# Side-chain replacements in a minibinder against an actinomycete ABC transporter

The target was an ABC transporter from Actinomycetes, possibly a single domain of it, with this sequence: MQYLLVLQWSVASDSDFDELIALENALEESLDESSDLDGHDIGPTEMNIFIYTDRPTESFLAAQGAAATWSRWPEVRAAYRSIGGETYTPVWPPNLRDFSIE

The starting binder had 65 residues: RRRGDELAAEALREVVRERGLEDEVPVERLGPRPPRDRGLDTPEEIRAYAARYLETYLELRARSQ

Modelled complex:
Amino acid sequence: MQYLLVLQWSVASDSDFDELIALENALEESLDESSDLDGHDIGPTEMNIFIYTDRPTESFLAAQGAAATWSRWPEVRAAYRSIGGETYTPVWPPNLRDFSIE
Amino acid sequence: RRRGDELAAEALREVVRERGLEDEVPVERLGPRPPRDRGLDTPEEIRAYAARYLETYLELRARSQ
Repeated sequence: MQYLLVLQWSVASDSDFDELIALENALEESLDESSDLDGHDIGPTEMNIFIYTDRPTESFLAAQGAAATWSRWPEVRAAYRSIGGETYTPVWPPNLRDFSIE
Repeated sequence: RRRGDELAAEALREVVRERGLEDEVPVERLGPRPPRDRGLDTPEEIRAYAARYLETYLELRARSQ
């Protein structure tokens, strides 16, 4: 697979992080093989889910469908990069300009 | 599923145990899963990842108090 899709949210507490882990588990159960859940990490103010994919925008839409009932899904910042690359291409929200991981 | 996932969880269990935090850190629920291209190839790198993960988790928990 050629790309890493990153789904990112702000994190302020361990409760916020617990919700991310629950989402990660739900995504792993519901996403098909074209969207390979690669893991998560946690930083001081942001937390991330990583999805290995050849088709980042299709994988984002699949994740959105799987997370439709989660109240924090609308807060997502999503972007992807080539494996081994450093430049992120924004996916969501439509006005996302800069994206980085802490 | 990935070998790195199992090693990361084991390393987190070890650092948690060394600090006497077994009753405070829910390793199995957290399930650390480093991204594949993080390049964690050696036991030392995996343990360093686990230690940093634990420190960040504890900082977030402290903010919740």

The site on the target was largely acidic, with D14, D18, E24 and E28 in helices and D36, D38 and D41 in strands, alongside the nonpolar F17, I21, I42 and F50. The binder presented an arginine-rich loop, spanning R29 to R38, and the face of its second helix from Y53 to S64.

All structures and outcomes were computed, and none was measured in the laboratory. Each trial made replacements in the incumbent, the best design up to that point, and was compared with it.

## Trial 1: D37->E

The replacement D37->E raised predicted affinity and entered the incumbent. Both acids at this binder loop position formed a salt bridge with target R81, but the longer glutamate may have reached it more comfortably. Elsewhere, binder R1 paired with target E28, while binder R33 lost its bridge to target E24.

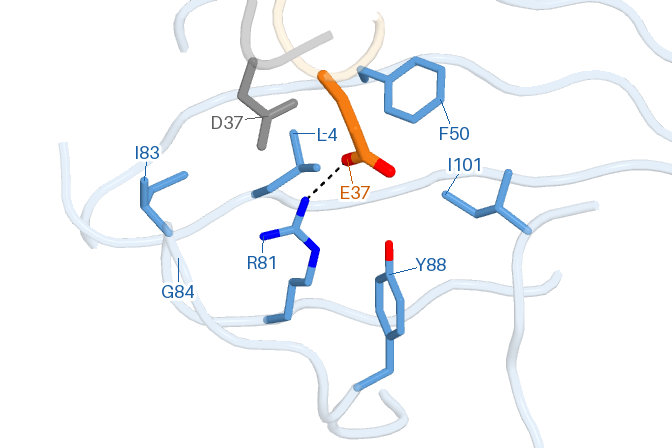
Binder D37->E near target F50, R81 and Y88, with the old side chain gray, the new one orange and target residues blue. Here and below, any dashes link polar atoms that lie close in one sampled model; only those that persist from model to model count as bonds in the text.

## Trial 2: E37->D and S64->D

With E37->D and S64->D together, predicted affinity was lower. The restored aspartate kept the bridge to target R81 and added contact with target Y52. In the binder's second helix, S64 had hydrogen-bonded to target D14, whereas D64 put a like charge beside it. Repulsion was plausible, but the trial also undid the previous gain, so the effects could not be separated.

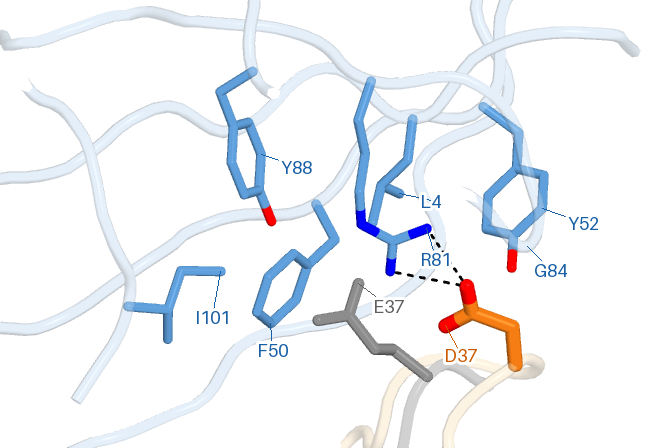
Binder E37->D near target F50, Y52 and R81.

## Trial 3: L30->F and L60->F

The pair L30->F and L60->F was computed to be unfavorable. In the binder loop, L30 had rested against target F17 and I21, and F30 retained only F17. Helical L60 had covered target V11, S13 and D14; F60 extended to F17 and P44 but lacked the backbone hydrogen bond to D14. Either ring may have fitted poorly.

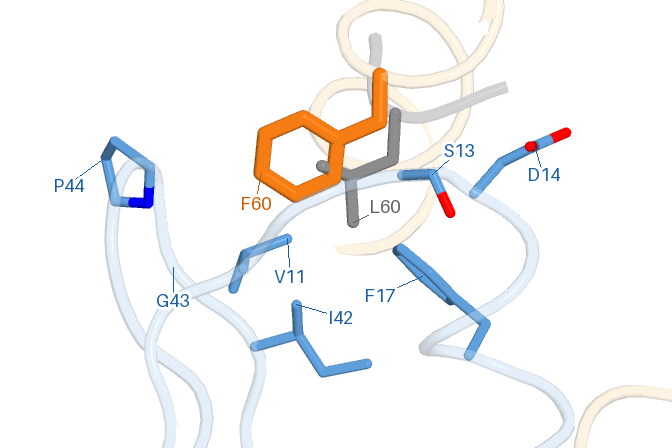
Binder L60->F among target V11, S13, D14, F17 and P44.

## Trial 4: L60->M

On its own, L60->M lowered predicted affinity. Methionine kept the leucine's neighbors and reached target F17 and I42, but the backbone hydrogen bond to target D14 again disappeared. A longer, more flexible chain may have seated the helix less well despite touching more surface.

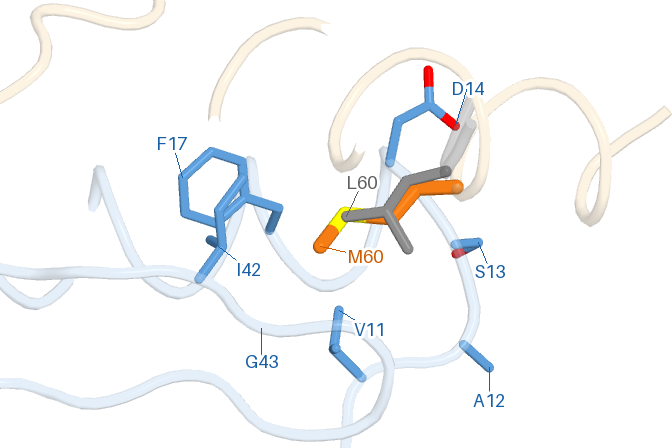
Binder L60->M among target V11, S13, D14, F17 and I42.

## Trial 5: R36->P and R38->E

After R36->P and R38->E, predicted affinity was far lower. Binder R36 had bridged target D36 and D38, with a backbone hydrogen bond to the latter; proline, lacking both charge and an amide hydrogen, merely lay against target D38 and Y52. Binder E38 turned a salt bridge with target D41 into a meeting of like charges. The loop probably lost its electrostatic match to the site, although neither replacement was isolated.

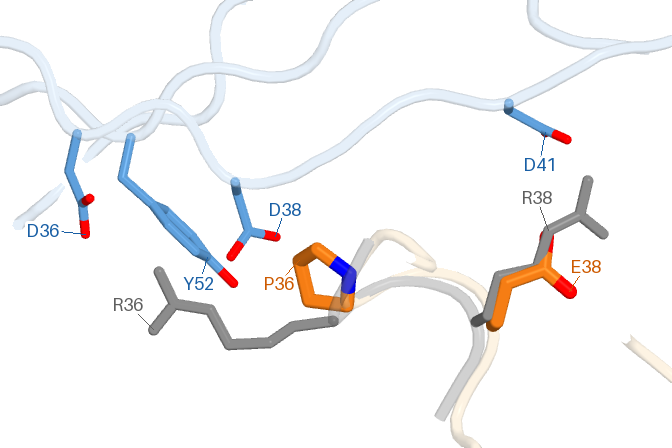
Binder R36->P and R38->E beside target D36, D38, D41 and Y52.

## Trial 6: P32->I

P32->I was computed to be favorable and was carried forward. Both side chains only grazed target H40, so direct contact explained little. Removing the proline ring may have let the loop settle differently, as binder P35 now lay against target H40. The pairing of binder R1 with target E28 vanished and was apparently dispensable.

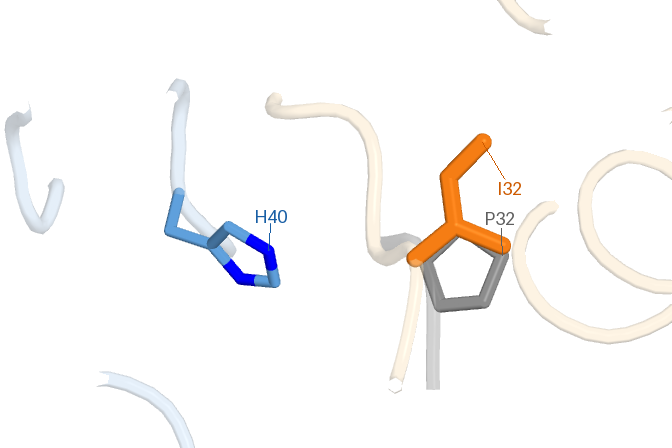
Binder P32->I beside target H40.

## Trial 7: E55->D

E55->D left predicted affinity essentially unchanged and was not kept. Neither acid at this position in the binder's second helix made sustained contact with the target, and the charge was conserved.

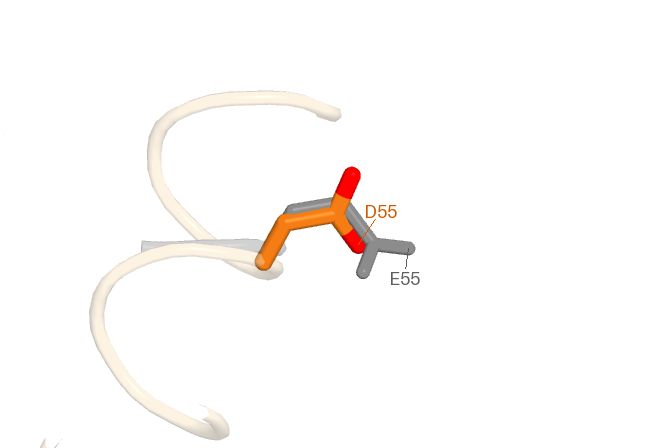
Binder E55->D, with no target residue near enough to draw.

## Trial 8: R3->P and G4->T

Combining R3->P and G4->T gave higher predicted affinity, and both joined the incumbent. These positions, at the start of the binder's first helix, had no lasting target contact before or after. Binder L30 gained packing against target I21, and binder R33 against target L37 and D38, while binder Y49 lost a hydrogen bond to target H40. Proline often suits a helix's first turn, so an indirect structural effect was possible, but credit belonged only to the pair.

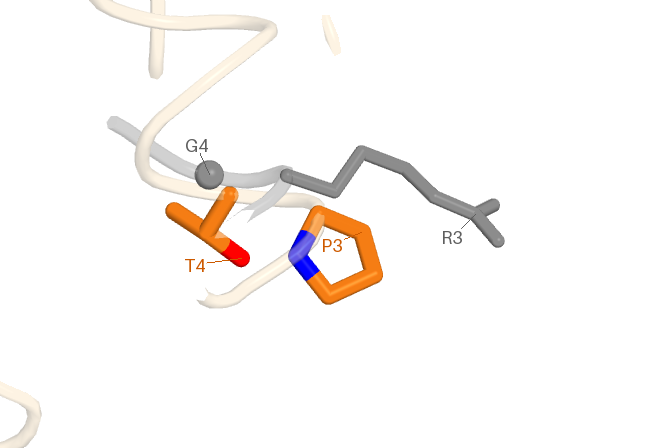
Binder R3->P and G4->T, with no target residue in range.

## Trial 9: E55->D

Repeated in the new incumbent, E55->D was computed to be neutral and was set aside. The position still lay clear of the target, and a new contact between binder E37 and target I101 brought no evident benefit.

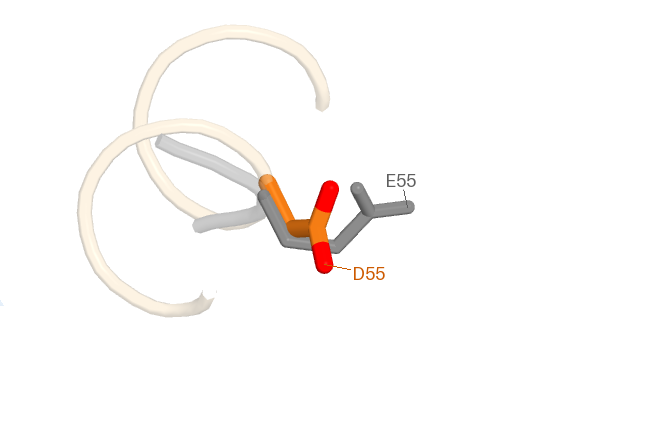
Binder E55->D, with no target residue close by.

## Trial 10: E45->K

Predicted affinity barely moved with E45->K, and the incumbent stood. Neither residue in the binder's second helix engaged the target, although loop contacts shifted and binder R33 regained its bridge to target E24. Positive charge away from the interface seemed to offer little, even against an acidic partner.

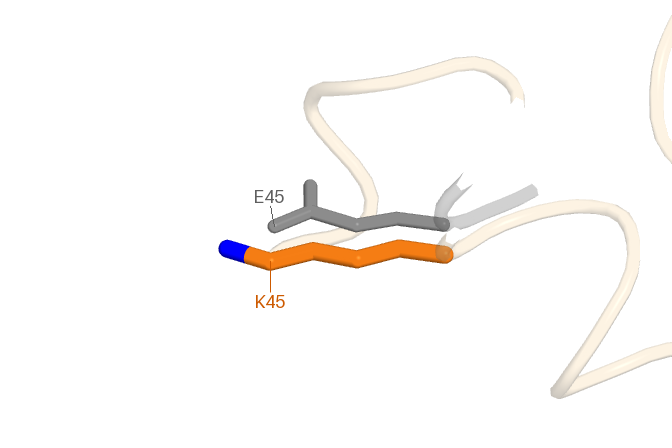
Binder E45->K, with no target residue near enough to show.

## Trial 11: R2->Y

R2->Y reduced predicted affinity. Near the binder's N terminus, arginine had formed a salt bridge with target D38 and a hydrogen bond to its backbone. Tyrosine instead hydrogen-bonded to target D36, and a neutral hydroxyl was probably a poor substitute for a positive charge among these aspartates.

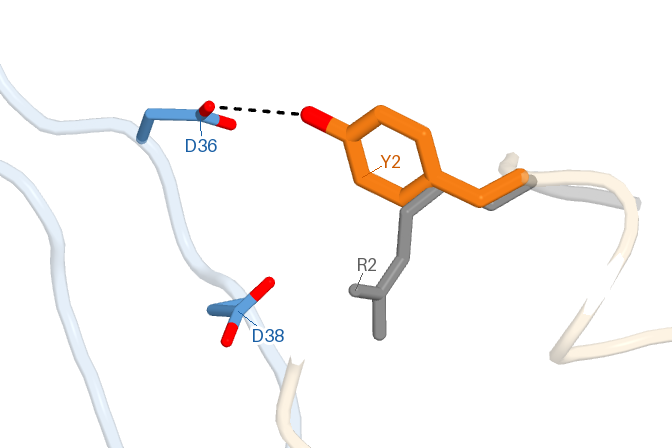
Binder R2->Y near target D36 and D38.

## Trial 12: Y57->R

The computed effect of Y57->R was unfavorable. In the incumbent's second helix, tyrosine only brushed target D14, F17 and I42; arginine pressed against them and bridged target D14 and D18. However, binder R29 lost its own bridge to D18, and binder L30 left target F17 and I21. The new arginine appeared to compete with the loop for the same patch.

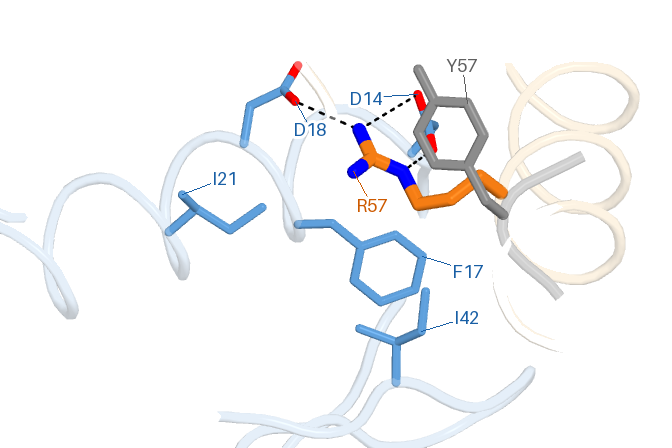
Binder Y57->R among target D14, F17, D18, I21 and I42.

## Trial 13: L60->I

L60->I made no appreciable difference to predicted affinity and was not adopted. Isoleucine kept contact with target V11 and S13 and exchanged target D14 for I42. Alongside the methionine and phenylalanine trials, this suggested a preference for a compact, branched aliphatic side chain.

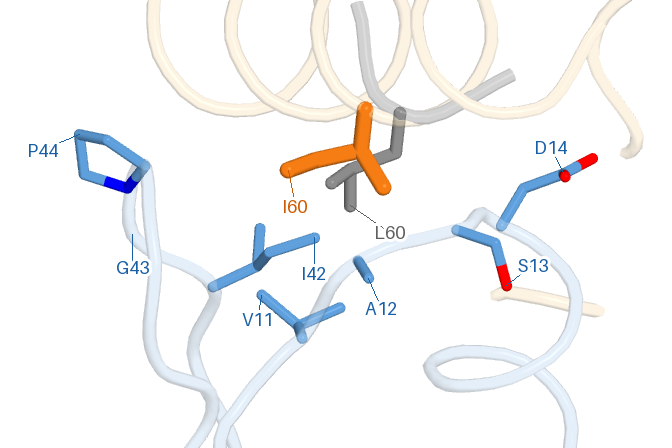
Binder L60->I among target V11, S13, D14 and I42.

## Trial 14: I32->Q

With I32->Q, predicted affinity fell. Glutamine, like isoleucine and proline before it, scarcely met target H40, so the contacts did not explain the result. Isoleucine's advantage over both may have come from how its branched side chain shaped the binder loop.

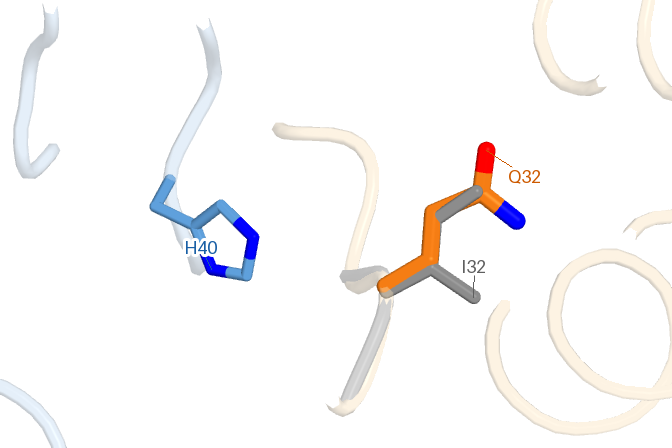
Binder I32->Q beside target H40.

## Trial 15: P35->V

P35->V was computed to be unfavorable. The loop proline had lain against target D41 and F50, and valine kept only F50. Nearby, binder E37 lost contact with target F50, and binder R38 lost its hydrogen bond to the backbone of target E102. The rigid ring may have held these neighbors in position.

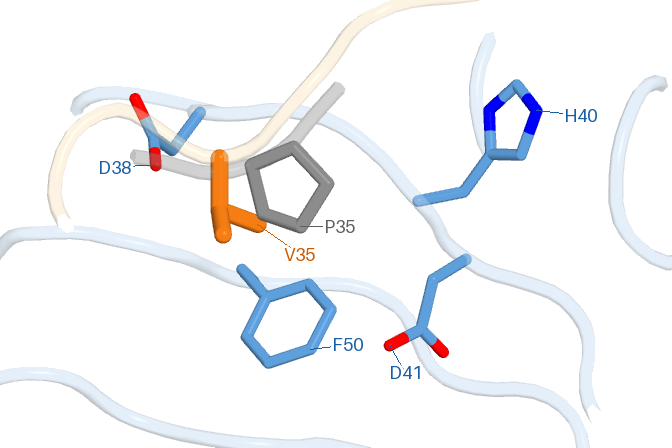
Binder P35->V near target D41 and F50.

## Trial 16: A9->L and R38->V

Together, A9->L and R38->V left predicted affinity much lower. Position 9, in the binder's first helix, had no persistent target contact in either form. Binder R38 had held target D41 and E102, whereas valine only skimmed target G65, A66, A68 and T69 in a shifted pose. Losing the arginine was the likelier cause, as in the other large drop, but the leucine could have disturbed the binder's fold.

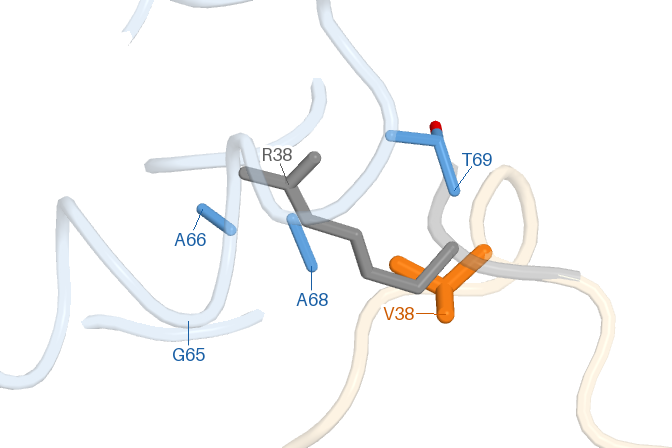
Binder R38->V near target G65, A66, A68 and T69, with the old binder laid onto the new pose.

## Trial 17: E45->K and E55->D

Pairing E45->K with E55->D left predicted affinity about level, and neither was retained. As in the single replacements, both positions stayed off the interface. Binder Y49 gained a hydrogen bond to target D41 while binder R38 lost one to target E102, with no net effect.

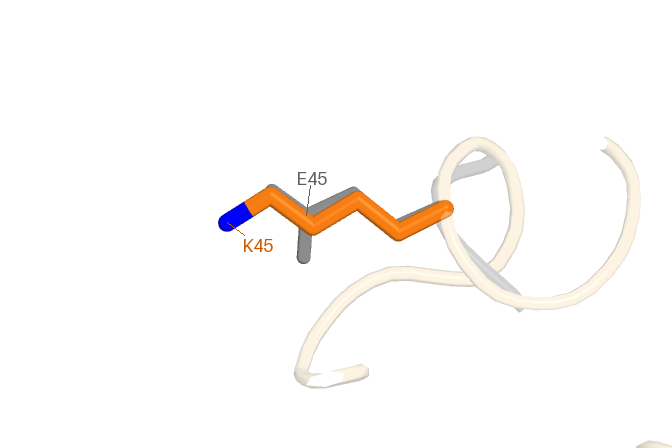
Binder E45->K, with no target residue within drawing range.

## Trial 18: T56->Y

T56->Y was computed to be roughly neutral, so threonine stayed. Both residues in the binder's second helix lay against target I42 and G43, and the ring also reached target P44. There seemed to be room for bulk here, but no reward for it.

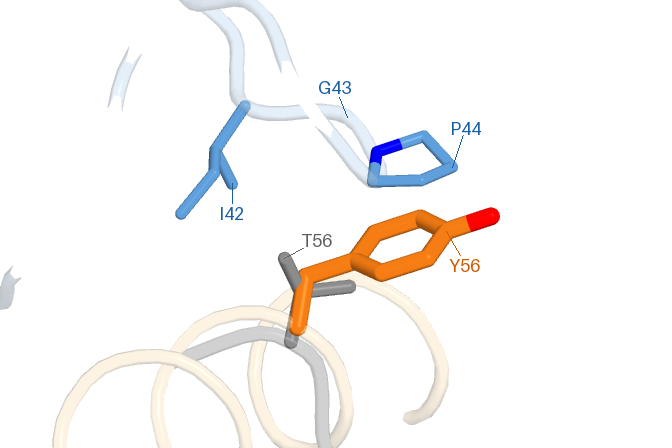
Binder T56->Y beside target I42, G43 and P44.

## Trial 19: Y49->F

After Y49->F, predicted affinity was much the same, and the incumbent was kept. The tyrosine, in the binder's second helix, had only skirted target H40 and D41, while phenylalanine settled against D41. The hydroxyl apparently contributed little.

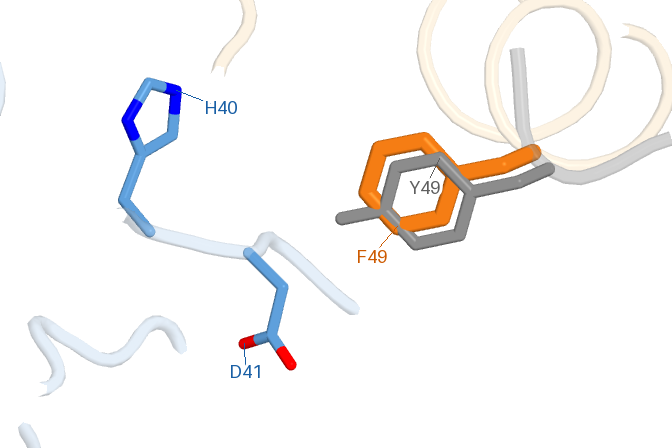
Binder Y49->F near target H40 and D41.

## The final design

The best design arose in trial 8 and carried R3->P, G4->T, P32->I and D37->E. Its interface was modelled with confidence, and its predicted affinity was far higher than that of the starting binder.

Its sequence was: RRPTDELAAEALREVVRERGLEDEVPVERLGIRPPRERGLDTPEEIRAYAARYLETYLELRARSQ

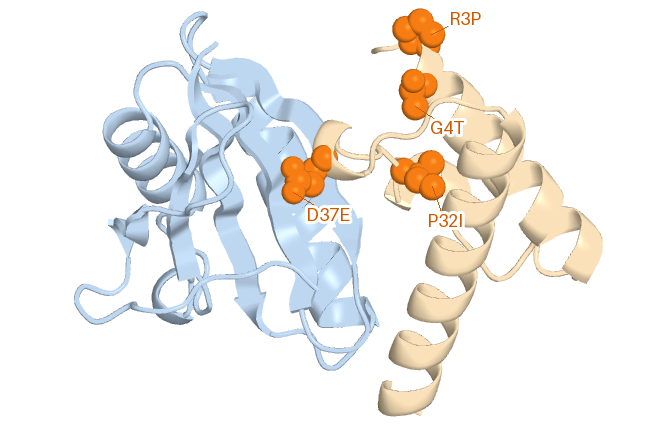
The final complex, with the target pale blue, the binder pale orange and side chains that differ from the start as orange spheres.

## What the predictions favored

The predictions favored arginines placed against specific target acids: binder R2 and R36 at target D38, with R36 also reaching target D36, and binder R38 at target D41. Binder R29 and R33 paired with target D18 and E28 but were never replaced. Against target R81, binder position 37 did better with glutamate than aspartate. The loop favored isoleucine at 32 and proline at 35, and the first helix benefited from P3 and T4 together.

On the nonpolar patch, binder L30 covered target F17 and I21, and the untested binder Y53 met target F17, H40 and I42. Binder position 60 suited leucine or isoleucine, while positions 45, 49, 55 and 56 tolerated the replacements tried.

The predictions argued against tyrosine at binder position 2, arginine at 57 and methionine at 60. Paired replacements also cautioned against removing the loop arginines, placing acids beside target D14 or D41, and putting phenylalanine at binder positions 30 and 60.